Side-chain mutations in a minibinder against a mycobacterial UspA domain-containing protein

The starting design is an 83-residue minibinder that lays its long first helix across a UspA domain-containing protein from Mycobacteriaceae and pairs its first strand with a strand of the target. All structures and effects on binding described here are computed estimates, plausible but not measured.

Target sequence: MNIQAPVDPVVVGIDGSKHALHAARWAALEAASRDTTLRLVYVIDSEAADRQESIDRAQHALHKAWKAVTDTHIDVKLETEILSGSPVECLAEESRRAAVVCVGDRGTHDAPDAPRGSTAVEVARSAPGSVAIIRRKHREFDHRKWIVAVLDESASATAVLAAAEADSAWRDAPILMLEPWSHSGAPLDARHPVHAALERYLRAADNSHLESVTLAMPGHLSNLLRQSACIDQLVIVPGDDRELVAELTGHEMRKTLKGSDCTLLFVRPCPHASTGNGVACQQCSIEPLMVGQP

Starting binder sequence: MSKEDKEYKILRKLRFIISKRQREDLLDKLYKLVDNIPEEFAKKDIKFPIRVTRGGKTKSKEVSYSNKDEILKTVEELLEEEE

Predicted starting complex, target first:
């Protein structure tokens, strides 16, 4: 067991907005939970007329984010970086080597009527790695609220289960595990990979503090979110399900979620996974809470 | 007895327990979802398991999509069988 690959950091996109500061605070807890570094990343336009002014703005925004994180008193290693280019392209590239890339729900203004956060939408839709879109409302997790994990037909099912298990342990919160039906509306074949992933989850949960309810419910996740006001603090979905991602990042869903404090986590398979017996990737270091658990 | 044994016992007592509020919030969400089950599933006697995992144990009960009240009742019953 002994030489460990470096643990991938948690990355957060910083643009000087209040929403980026909320994302930074969320990301700090996530990085601390994962025992990894939080990287604060500001992207400047490579075509900017005044590069020094762009760098000065970046440094100011990163300083504010640094202060926002340190004010939480969460024990996490911080790094800052200024990148040059397109925010979407830079953050998508960062996602290749990040445990998760975090972005705020909105970018530059608090305007209530416009669908903002085109960077957030584009990163969630295009990044090869996992992306979290953080909502503004609350700075603390509420261990009494649910984590919703959506399983689907995609290769992401194992990654969704692993993320749900880890976040449930970190937040001390229960999981509502949703098994979607096939596109035809029929129950998934019993040999579908999602069932093997569920069996692994259930076996692991037999030895843990985790609590979950698992249901196979017909219909789309969007209906669930539209009809309930405040059950969820984190919704974990398969990032490779392009239709689901498009729906959850679409204009209508963003209006529906405007008043909620729910974070959307789009999970994609770890590129280091599949080293054997279904154990989570060591380089990503998603481990269940093992304190006092045999 | 070691400090580690004592800390383990304390952490088990702090184990998260699904609360009454959490159950009520879940049941309200499920009620609305059940009300929207597509007609073709409601007409068929298709069964699926509901699984509740708590404290190292998983309990399961099969229900039919044709019986909305059974789905909600089963979730509530499995949640109330706390250990």

Along binder helix 1, Gln22 hydrogen-bonds to the target backbone, Leu26 rests against target Trp146, Leu176 and Val213, and Leu33 meets target Leu224. Binder Arg51 and Thr53 form backbone hydrogen bonds with target Thr214 and Ser212, while binder Phe41, Ile46 and Tyr65 gather around target Trp181. Throughout, residues numbered up to 83 are the binder's and those with higher numbers are the target's. Each step modifies the running best, initially this design.

Step 1. The binder bearing Phe41→Ile and Arg51→Lys is predicted to stick to the target far better than the starting design. In helix 2, Ile41 stays against target Trp181 but exchanges Gly185 for Pro218, a more substantial nonpolar partner. In strand 1, Lys51 preserves the backbone pairing while the salt bridge moves from target Glu179 to Glu199. Elsewhere, binder Asp25 gains contacts with Lys145 and Trp146, including a hydrogen bond to the Trp146 backbone. Neither mutation can be credited alone, and both are carried forward.

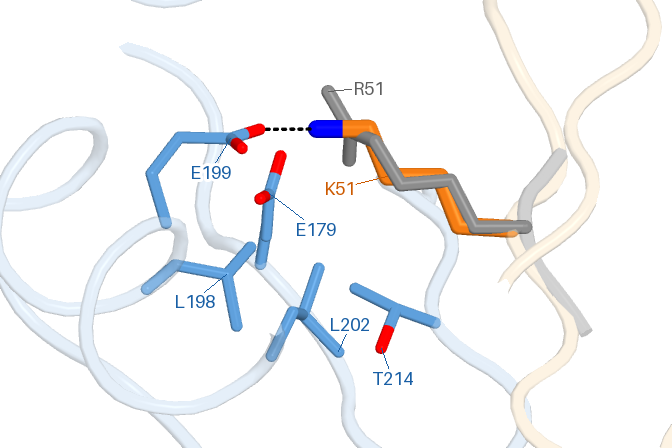
Arg51→Lys near target Glu179, Glu199 and Thr214, with the old side chain in gray, the new one in orange and target residues in blue. Throughout, dashed lines are the polar contacts of just the one model drawn; the discussion ignores those that don't recur across predictions.

Step 2. With Arg21→Glu, Asp25→Ile, Leu26→Phe and Lys32→Ser in helix 1, the binder is expected to bind far worse than the running best. Glu21 turns a like-charge approach to target Arg144 into a salt bridge, Ser32 bonds to the Asn223 backbone, and Phe26 keeps the leucine's partners. Ile25, however, cannot form the aspartate's hydrogen bond to Trp146, and binder Lys29 loses target Val148 and Leu176. These losses may outweigh the new polar contacts, and the set is dropped.

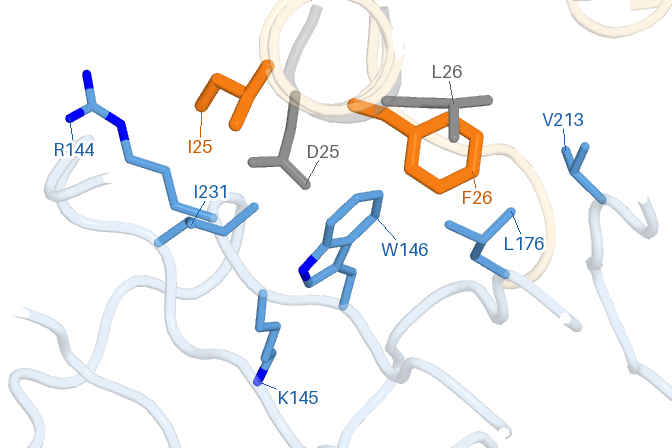
Leu26→Phe and Asp25→Ile beside target Arg144, Trp146, Leu176 and Ile231.

Step 3. Gln22→Phe, Phe48→Ile, Ile50→Leu and Tyr65→Ser together greatly weaken predicted affinity. The complex cannot be modelled reliably, so the new contacts are unknown. Previously, Gln22 bonded to the target His143 backbone, strand residues Phe48 and Ile50 lay by Leu215, and loop residue Tyr65 covered Trp181, Ala216 and Pro218. Disturbing several anchors at once is a likely cause, and none of the mutations is kept.

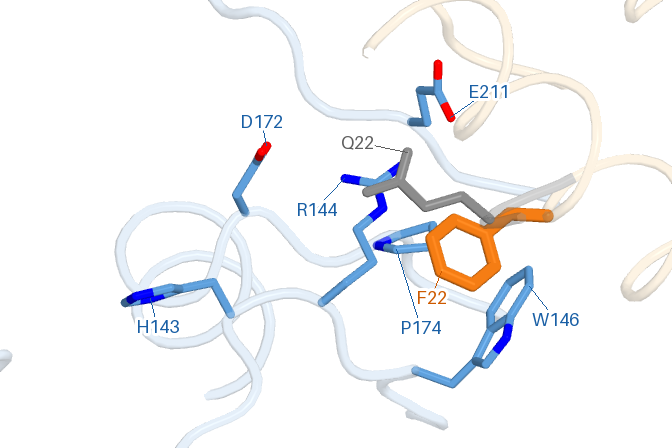
Gln22→Phe with target His143, Arg144, Trp146 and Pro174.

Step 4. In brief, the prediction for Leu26→Trp, Asp28→Tyr, Val34→Met and Ile46→Val is far worse binding. Trp26 adds target Pro174 to the leucine's contacts, but the binder shifts and its Gln22 loses hydrogen bonds to His143 and Trp146. Tyr28 finds no steady partner, Met34 only grazes Leu215, and Val46 remains on Pro187. The indole may be too bulky for its site, although that effect is not isolated. The step 1 design stands.

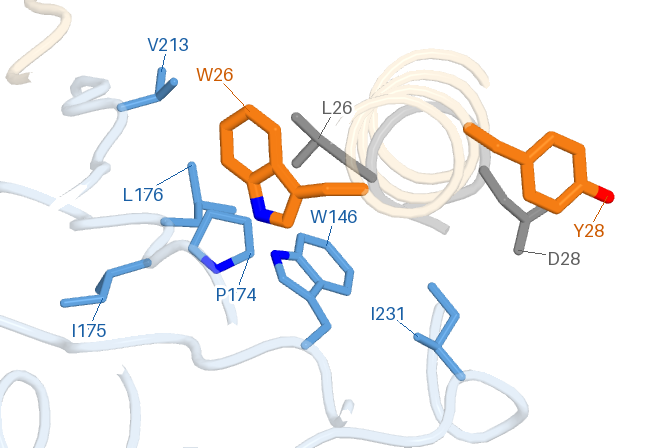
Leu26→Trp and Asp28→Tyr with target Trp146, Pro174, Leu176 and Val213.

Step 5. Under Arg21→Tyr and Leu30→Met, the modelled interface becomes neither appreciably stronger nor weaker. Both helix 1 positions keep their partners, with Tyr21 on target Arg144 and Met30 on Leu215. Removing the positive charge beside Arg144 brings no evident net benefit, perhaps because binder Lys29 also loses Val148. The pair is not adopted.

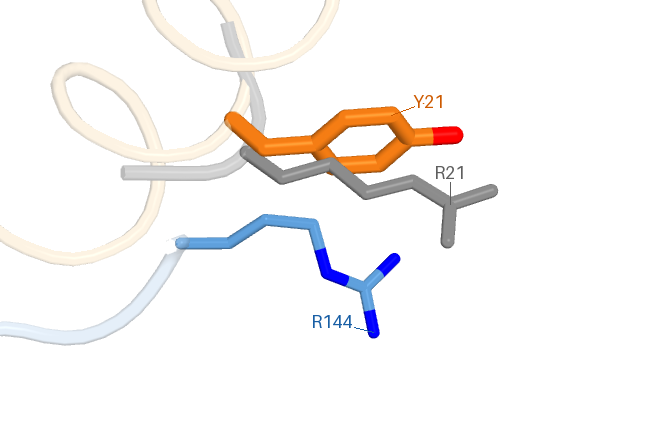
Arg21→Tyr next to target Arg144.

Step 6. The binder bearing Asp25→Glu and Thr53→Tyr is predicted to hold the target less well than the running best. Tyr53 retains the strand pairing and adds hydrogen bonds to the backbone of target Leu202 and Asn207. Glu25 keeps the negative charge but leaves Lys145 and Trp146, merely brushing Ile231. This suggests that charge alone is insufficient at position 25 and that side-chain length matters. Both mutations are discarded.

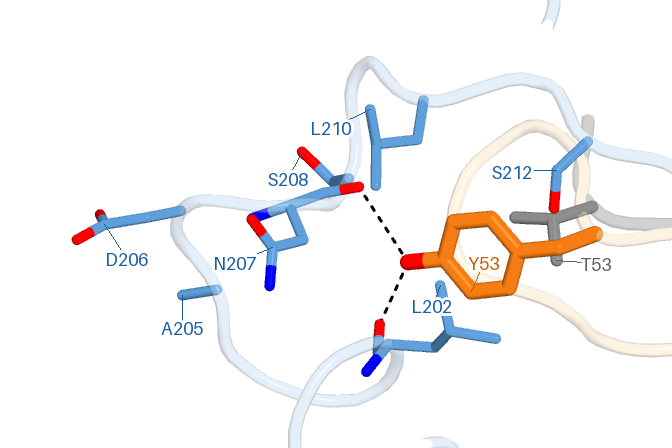
Thr53→Tyr among target Leu202, Asn207, Leu210 and Ser212.

Step 7. With Asp25→Met and Lys57→Tyr in place, the binder is expected to bind far worse. Met25 makes only glancing contacts and lacks the hydrogen bond to target Trp146, while nearby binder Gln22 loses its bond to His143. Position 57, in strand 2, has no steady target contact before or after. The aspartate's removal is therefore the likelier cause, and the running best is unchanged.

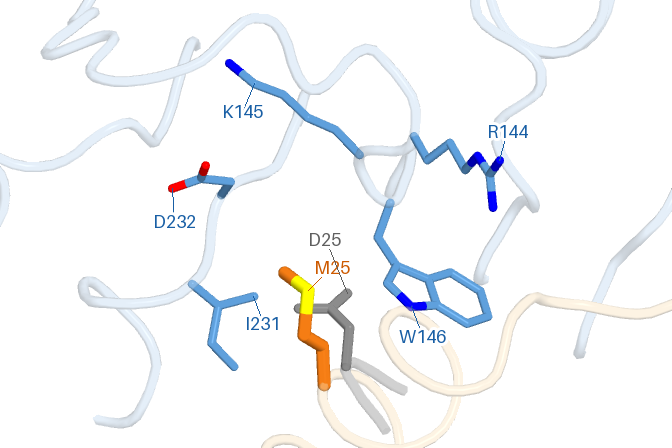
Asp25→Met near target Lys145, Trp146, Ile231 and Asp232.

Step 8. Ile50→Tyr and Thr53→Arg, both in strand 1, sharply weaken computed affinity. Tyr50 sits more fully on target Leu215, and Arg53 reaches the backbone of Tyr201, Ala204 and Asn207. The binder moves, however, and its Asp25 loses both Lys145 and the bond to Trp146. Larger strand residues may gain local contacts at the expense of helix 1. Neither is retained.

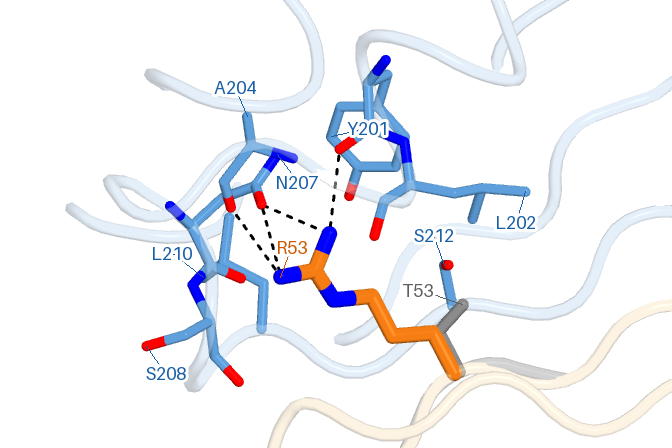
Thr53→Arg with target Tyr201, Leu202, Ala204, Asn207 and Ser212.

Step 9. For Lys51→Ser and Gly56→Val, the prediction is, in a word, worse. Ser51 still pairs with target Thr214 through its backbone, but its short, neutral side chain cannot form the salt bridge to Glu199. In the following loop, Val56 only skims Leu202, and binder Gly55 gains a backbone bond to Leu210. Losing either the lysine's charge or the glycine's flexibility could be responsible, and the pair is dropped.

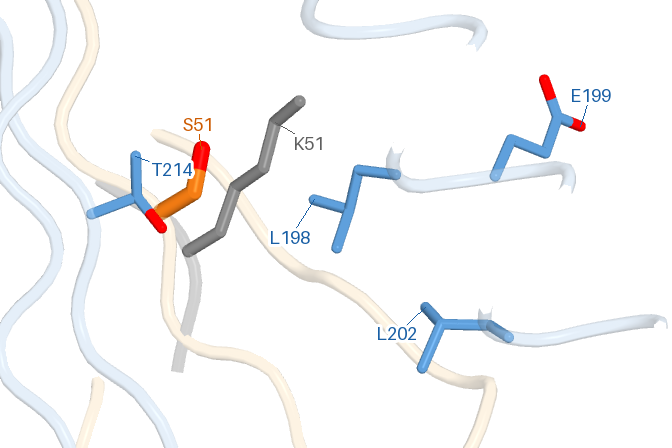
Lys51→Ser near target Leu198, Glu199, Leu202 and Thr214.

Step 10. Under Arg23→Tyr and Thr58→His, the predicted interface becomes much weaker. Position 23 in helix 1 has no steady target partner in either form, and His58 in strand 2 makes fuller contact with target Leu202 than threonine does. These local contacts do not explain the result, though binder Arg21, Gln22 and Asp25 each lose a contact with the target segment from His143 to Lys145. The mutations are set aside.

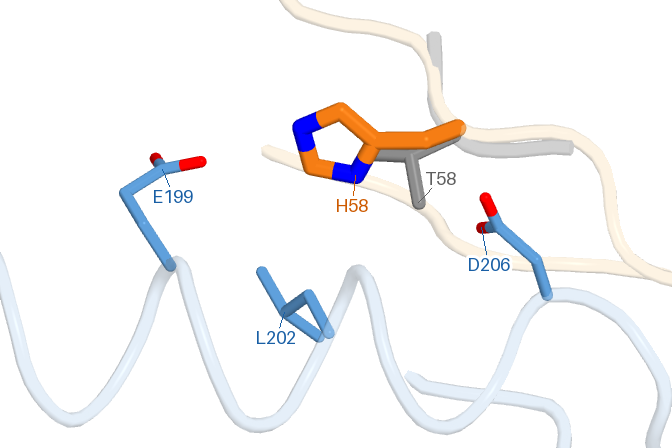
Thr58→His beside target Glu199, Leu202 and Asp206.

Step 11. The binder bearing Leu26→Met, Lys29→His, Thr53→Tyr and Gly56→Lys is predicted to stick far worse than the running best. Lys29 lays its long chain over target Trp146, Val148 and Leu176 and forms a salt bridge with Asp232. Of these partners His29 keeps only Trp146, and Met26 also leaves Leu176. New hydrogen bonds from Tyr53 to Glu199 and from Lys56 to the Arg203 backbone apparently cannot offset poorer coverage of this hydrophobic patch. The set is rejected.

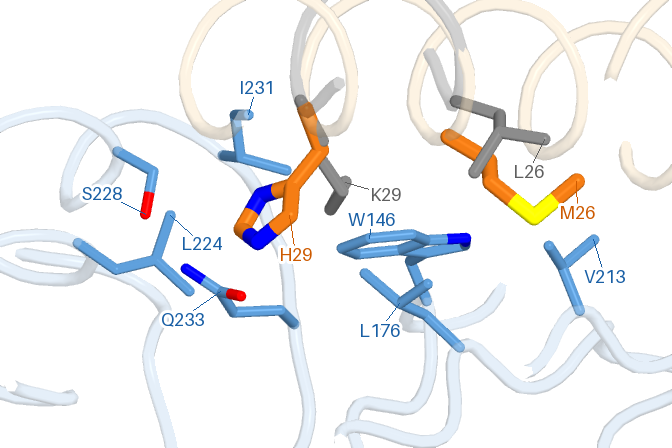
Lys29→His and Leu26→Met with target Trp146, Leu176, Leu224 and Ile231.

Step 12. With the loop mutations Gly56→Tyr and Tyr65→Val in place, expected binding is far worse. Tyr56 settles against target Asp206. Val65 still touches Trp181 and Pro218 but, lacking the tyrosine's reach and hydroxyl, loses the hydrogen bonds to Trp181 and Ala216. The binder also shifts, consistent with a lost anchor, although replacing the glycine may contribute. The step 1 design remains the running best.

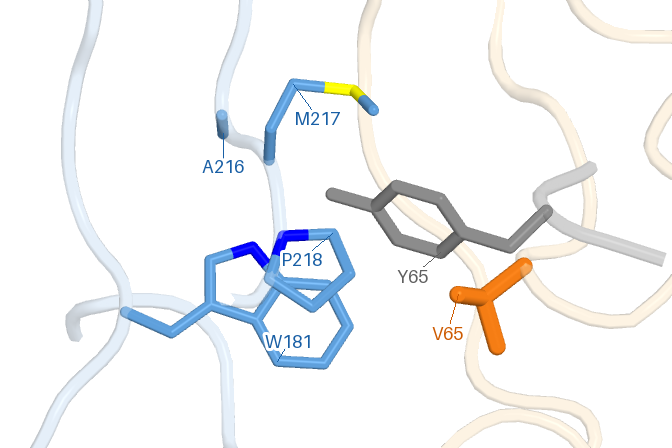
Tyr65→Val against target Trp181, Ala216, Met217 and Pro218.

Step 13. Leu26→Met, Leu30→Tyr, Asn36→Thr and Thr58→Met greatly reduce modelled affinity. Tyr30 gains a bond to the target Ala216 backbone, and Met58 contacts Glu199 and Leu202. Against this, Met26 leaves Val213, Thr36 loses the asparagine's hydrogen bond to Gln227, and the binder is displaced, breaking the bond from Asp25 to Trp146. Helix 1 appears to be loosened at two separate points, and nothing is carried forward.

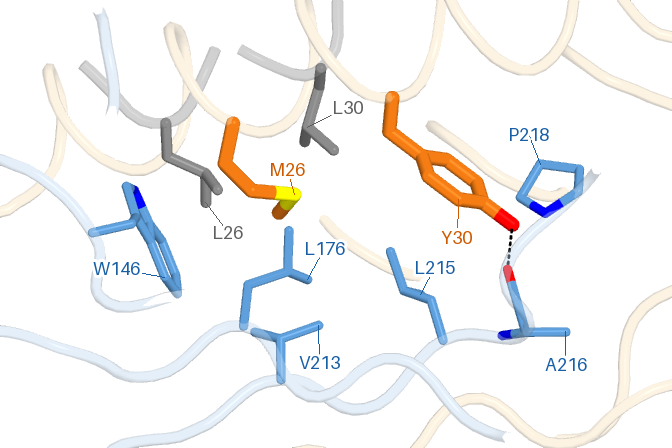
Leu26→Met and Leu30→Tyr with target Trp146, Leu176, Leu215 and Ala216.

Step 14. Summed up in a word, the prediction for Arg21→Tyr, Lys32→Ile, Arg54→Lys and Glu70→Thr is better. Where Lys32 scarcely reaches the target, Ile32 fits against Leu224, Gln227 and Ser228, plausibly burying more nonpolar surface. Lys54 in strand 1 makes firmer contact with Glu211, Tyr21 removes the like charge near Arg144, and Thr70 in helix 3 stays off the interface. Binder Gln22 trades its His143 bond for bonds to the Arg144 and Asp172 backbones, Lys51 bonds to His195, and Tyr65 loses its bond to Trp181. Ile32 is an attractive explanation but is not tested alone. All four mutations enter the new running best.

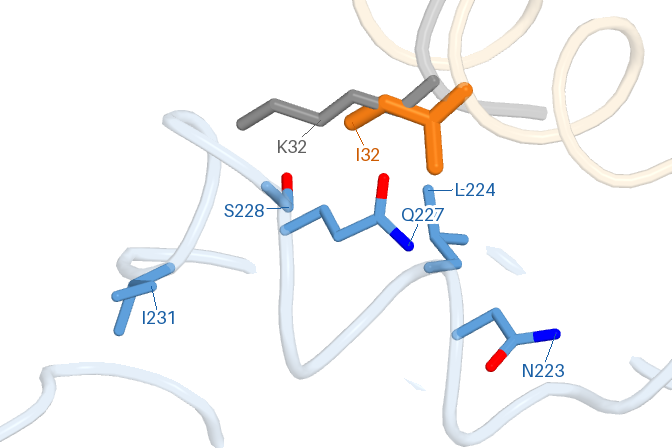
Lys32→Ile beside target Leu224, Gln227 and Ser228.

Step 15. Under Ile18→Glu and Thr53→Ser, the computed interface is about as strong as that of the new running best. Glu18 in helix 1 replaces packing against target Arg144 with a salt bridge and also bonds to His143. Ser53 preserves the backbone pairing with Ser212. Losses elsewhere, including the bond from binder Asn36 to Gln227, may cancel the gains. The step 14 design is retained.

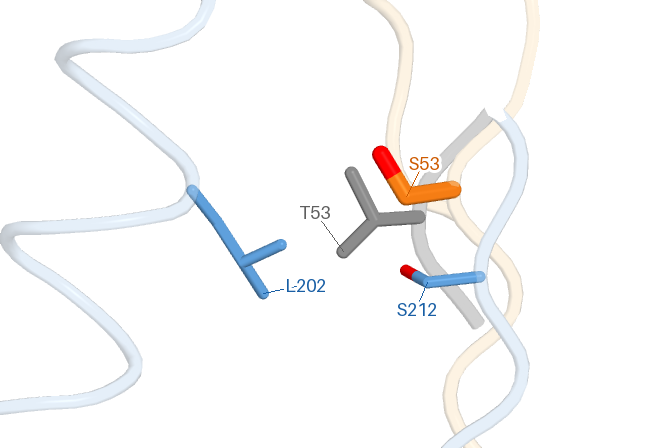
Thr53→Ser with target Leu202 and Ser212.

Step 16. The binder bearing Lys29→Ile, Phe48→Asp, Lys54→Thr and Leu79→Val is predicted to hold the target far less well. The shorter Ile29 no longer reaches target Val148 or Leu176, and Val79 in helix 3 loses Val213. Asp48 gives up Leu215 and brings a negative charge close to Glu179, while Thr54 stays on Glu211. Reduced hydrophobic packing and charge repulsion are both plausible causes, and the set is discarded.

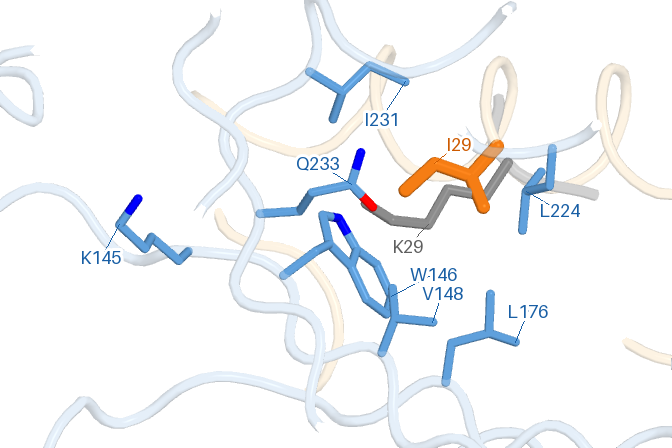
Lys29→Ile among target Trp146, Val148, Leu176 and Ile231.

Step 17. With Asp25→Asn and Asp28→Lys in place, the binder is expected to bind far worse. Although similar in size to aspartate, Asn25 loses target Lys145 and the Trp146 backbone bond, and binder Gln22 loses its bonds to Arg144 and Trp146. Position 28 still has no steady partner. The carboxylate may be the better hydrogen-bond acceptor here, and a more positive helix may be poorly suited to Arg144 and Lys145. Neither mutation is kept.

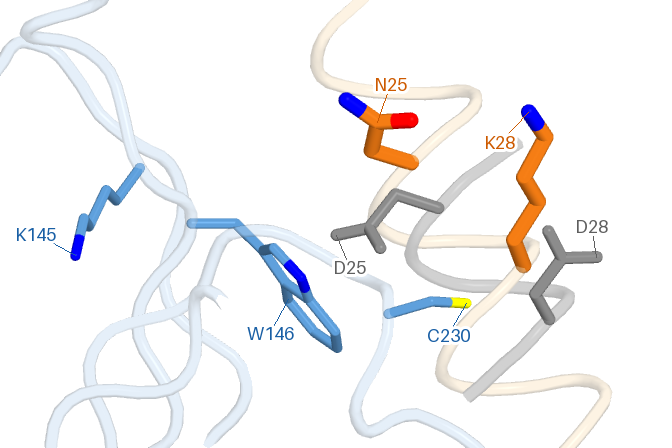
Asp25→Asn and Asp28→Lys with target Lys145, Trp146 and Cys230.

The best design overall is that of step 14, which is predicted to bind far better than the start and has a confidently modelled interface. It carries Arg21→Tyr, Lys32→Ile, Phe41→Ile, Arg51→Lys, Arg54→Lys and Glu70→Thr.

Final binder sequence: MSKEDKEYKILRKLRFIISKYQREDLLDKLYILVDNIPEEIAKKDIKFPIKVTKGGKTKSKEVSYSNKDTILKTVEELLEEEE

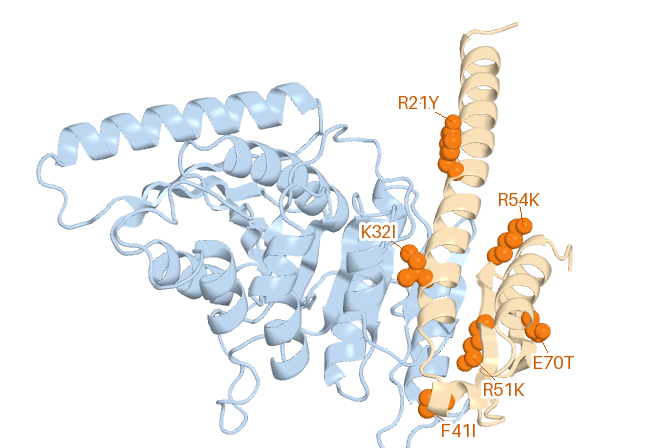
The whole final complex, with the target in pale blue, the binder in pale orange and side chains that differ from the start as orange spheres.

Because every step combines mutations, the preferences at single positions are inferences. On binder helix 1, the predictions favor Gln22 and Asp25 as polar anchors to the target backbone around Trp146, and every design replacing Asp25, even with glutamate or asparagine, fares worse. They also favor a leucine at 26 and a long lysine at 29 over target Trp146 and Leu176, aliphatic residues at 32 and 33 against Leu224, and an asparagine at 36 beside Gln227.

Along the paired strand, the predictions favor lysine at binder position 51, a small residue such as threonine or serine at 53, and glycine in the loop at 56. Binder Ile41, Phe48 and Tyr65 supply nonpolar cover for target Trp181, Leu215 and Pro218, and Leu79 covers Val213. The changes to avoid are aromatic bulk at 26, large residues at 53, an acid at 48, and shorter side chains at 29, 65 or 79. Extra local contacts are generally not favored when they come with a loss of helix 1's contacts around target Trp146.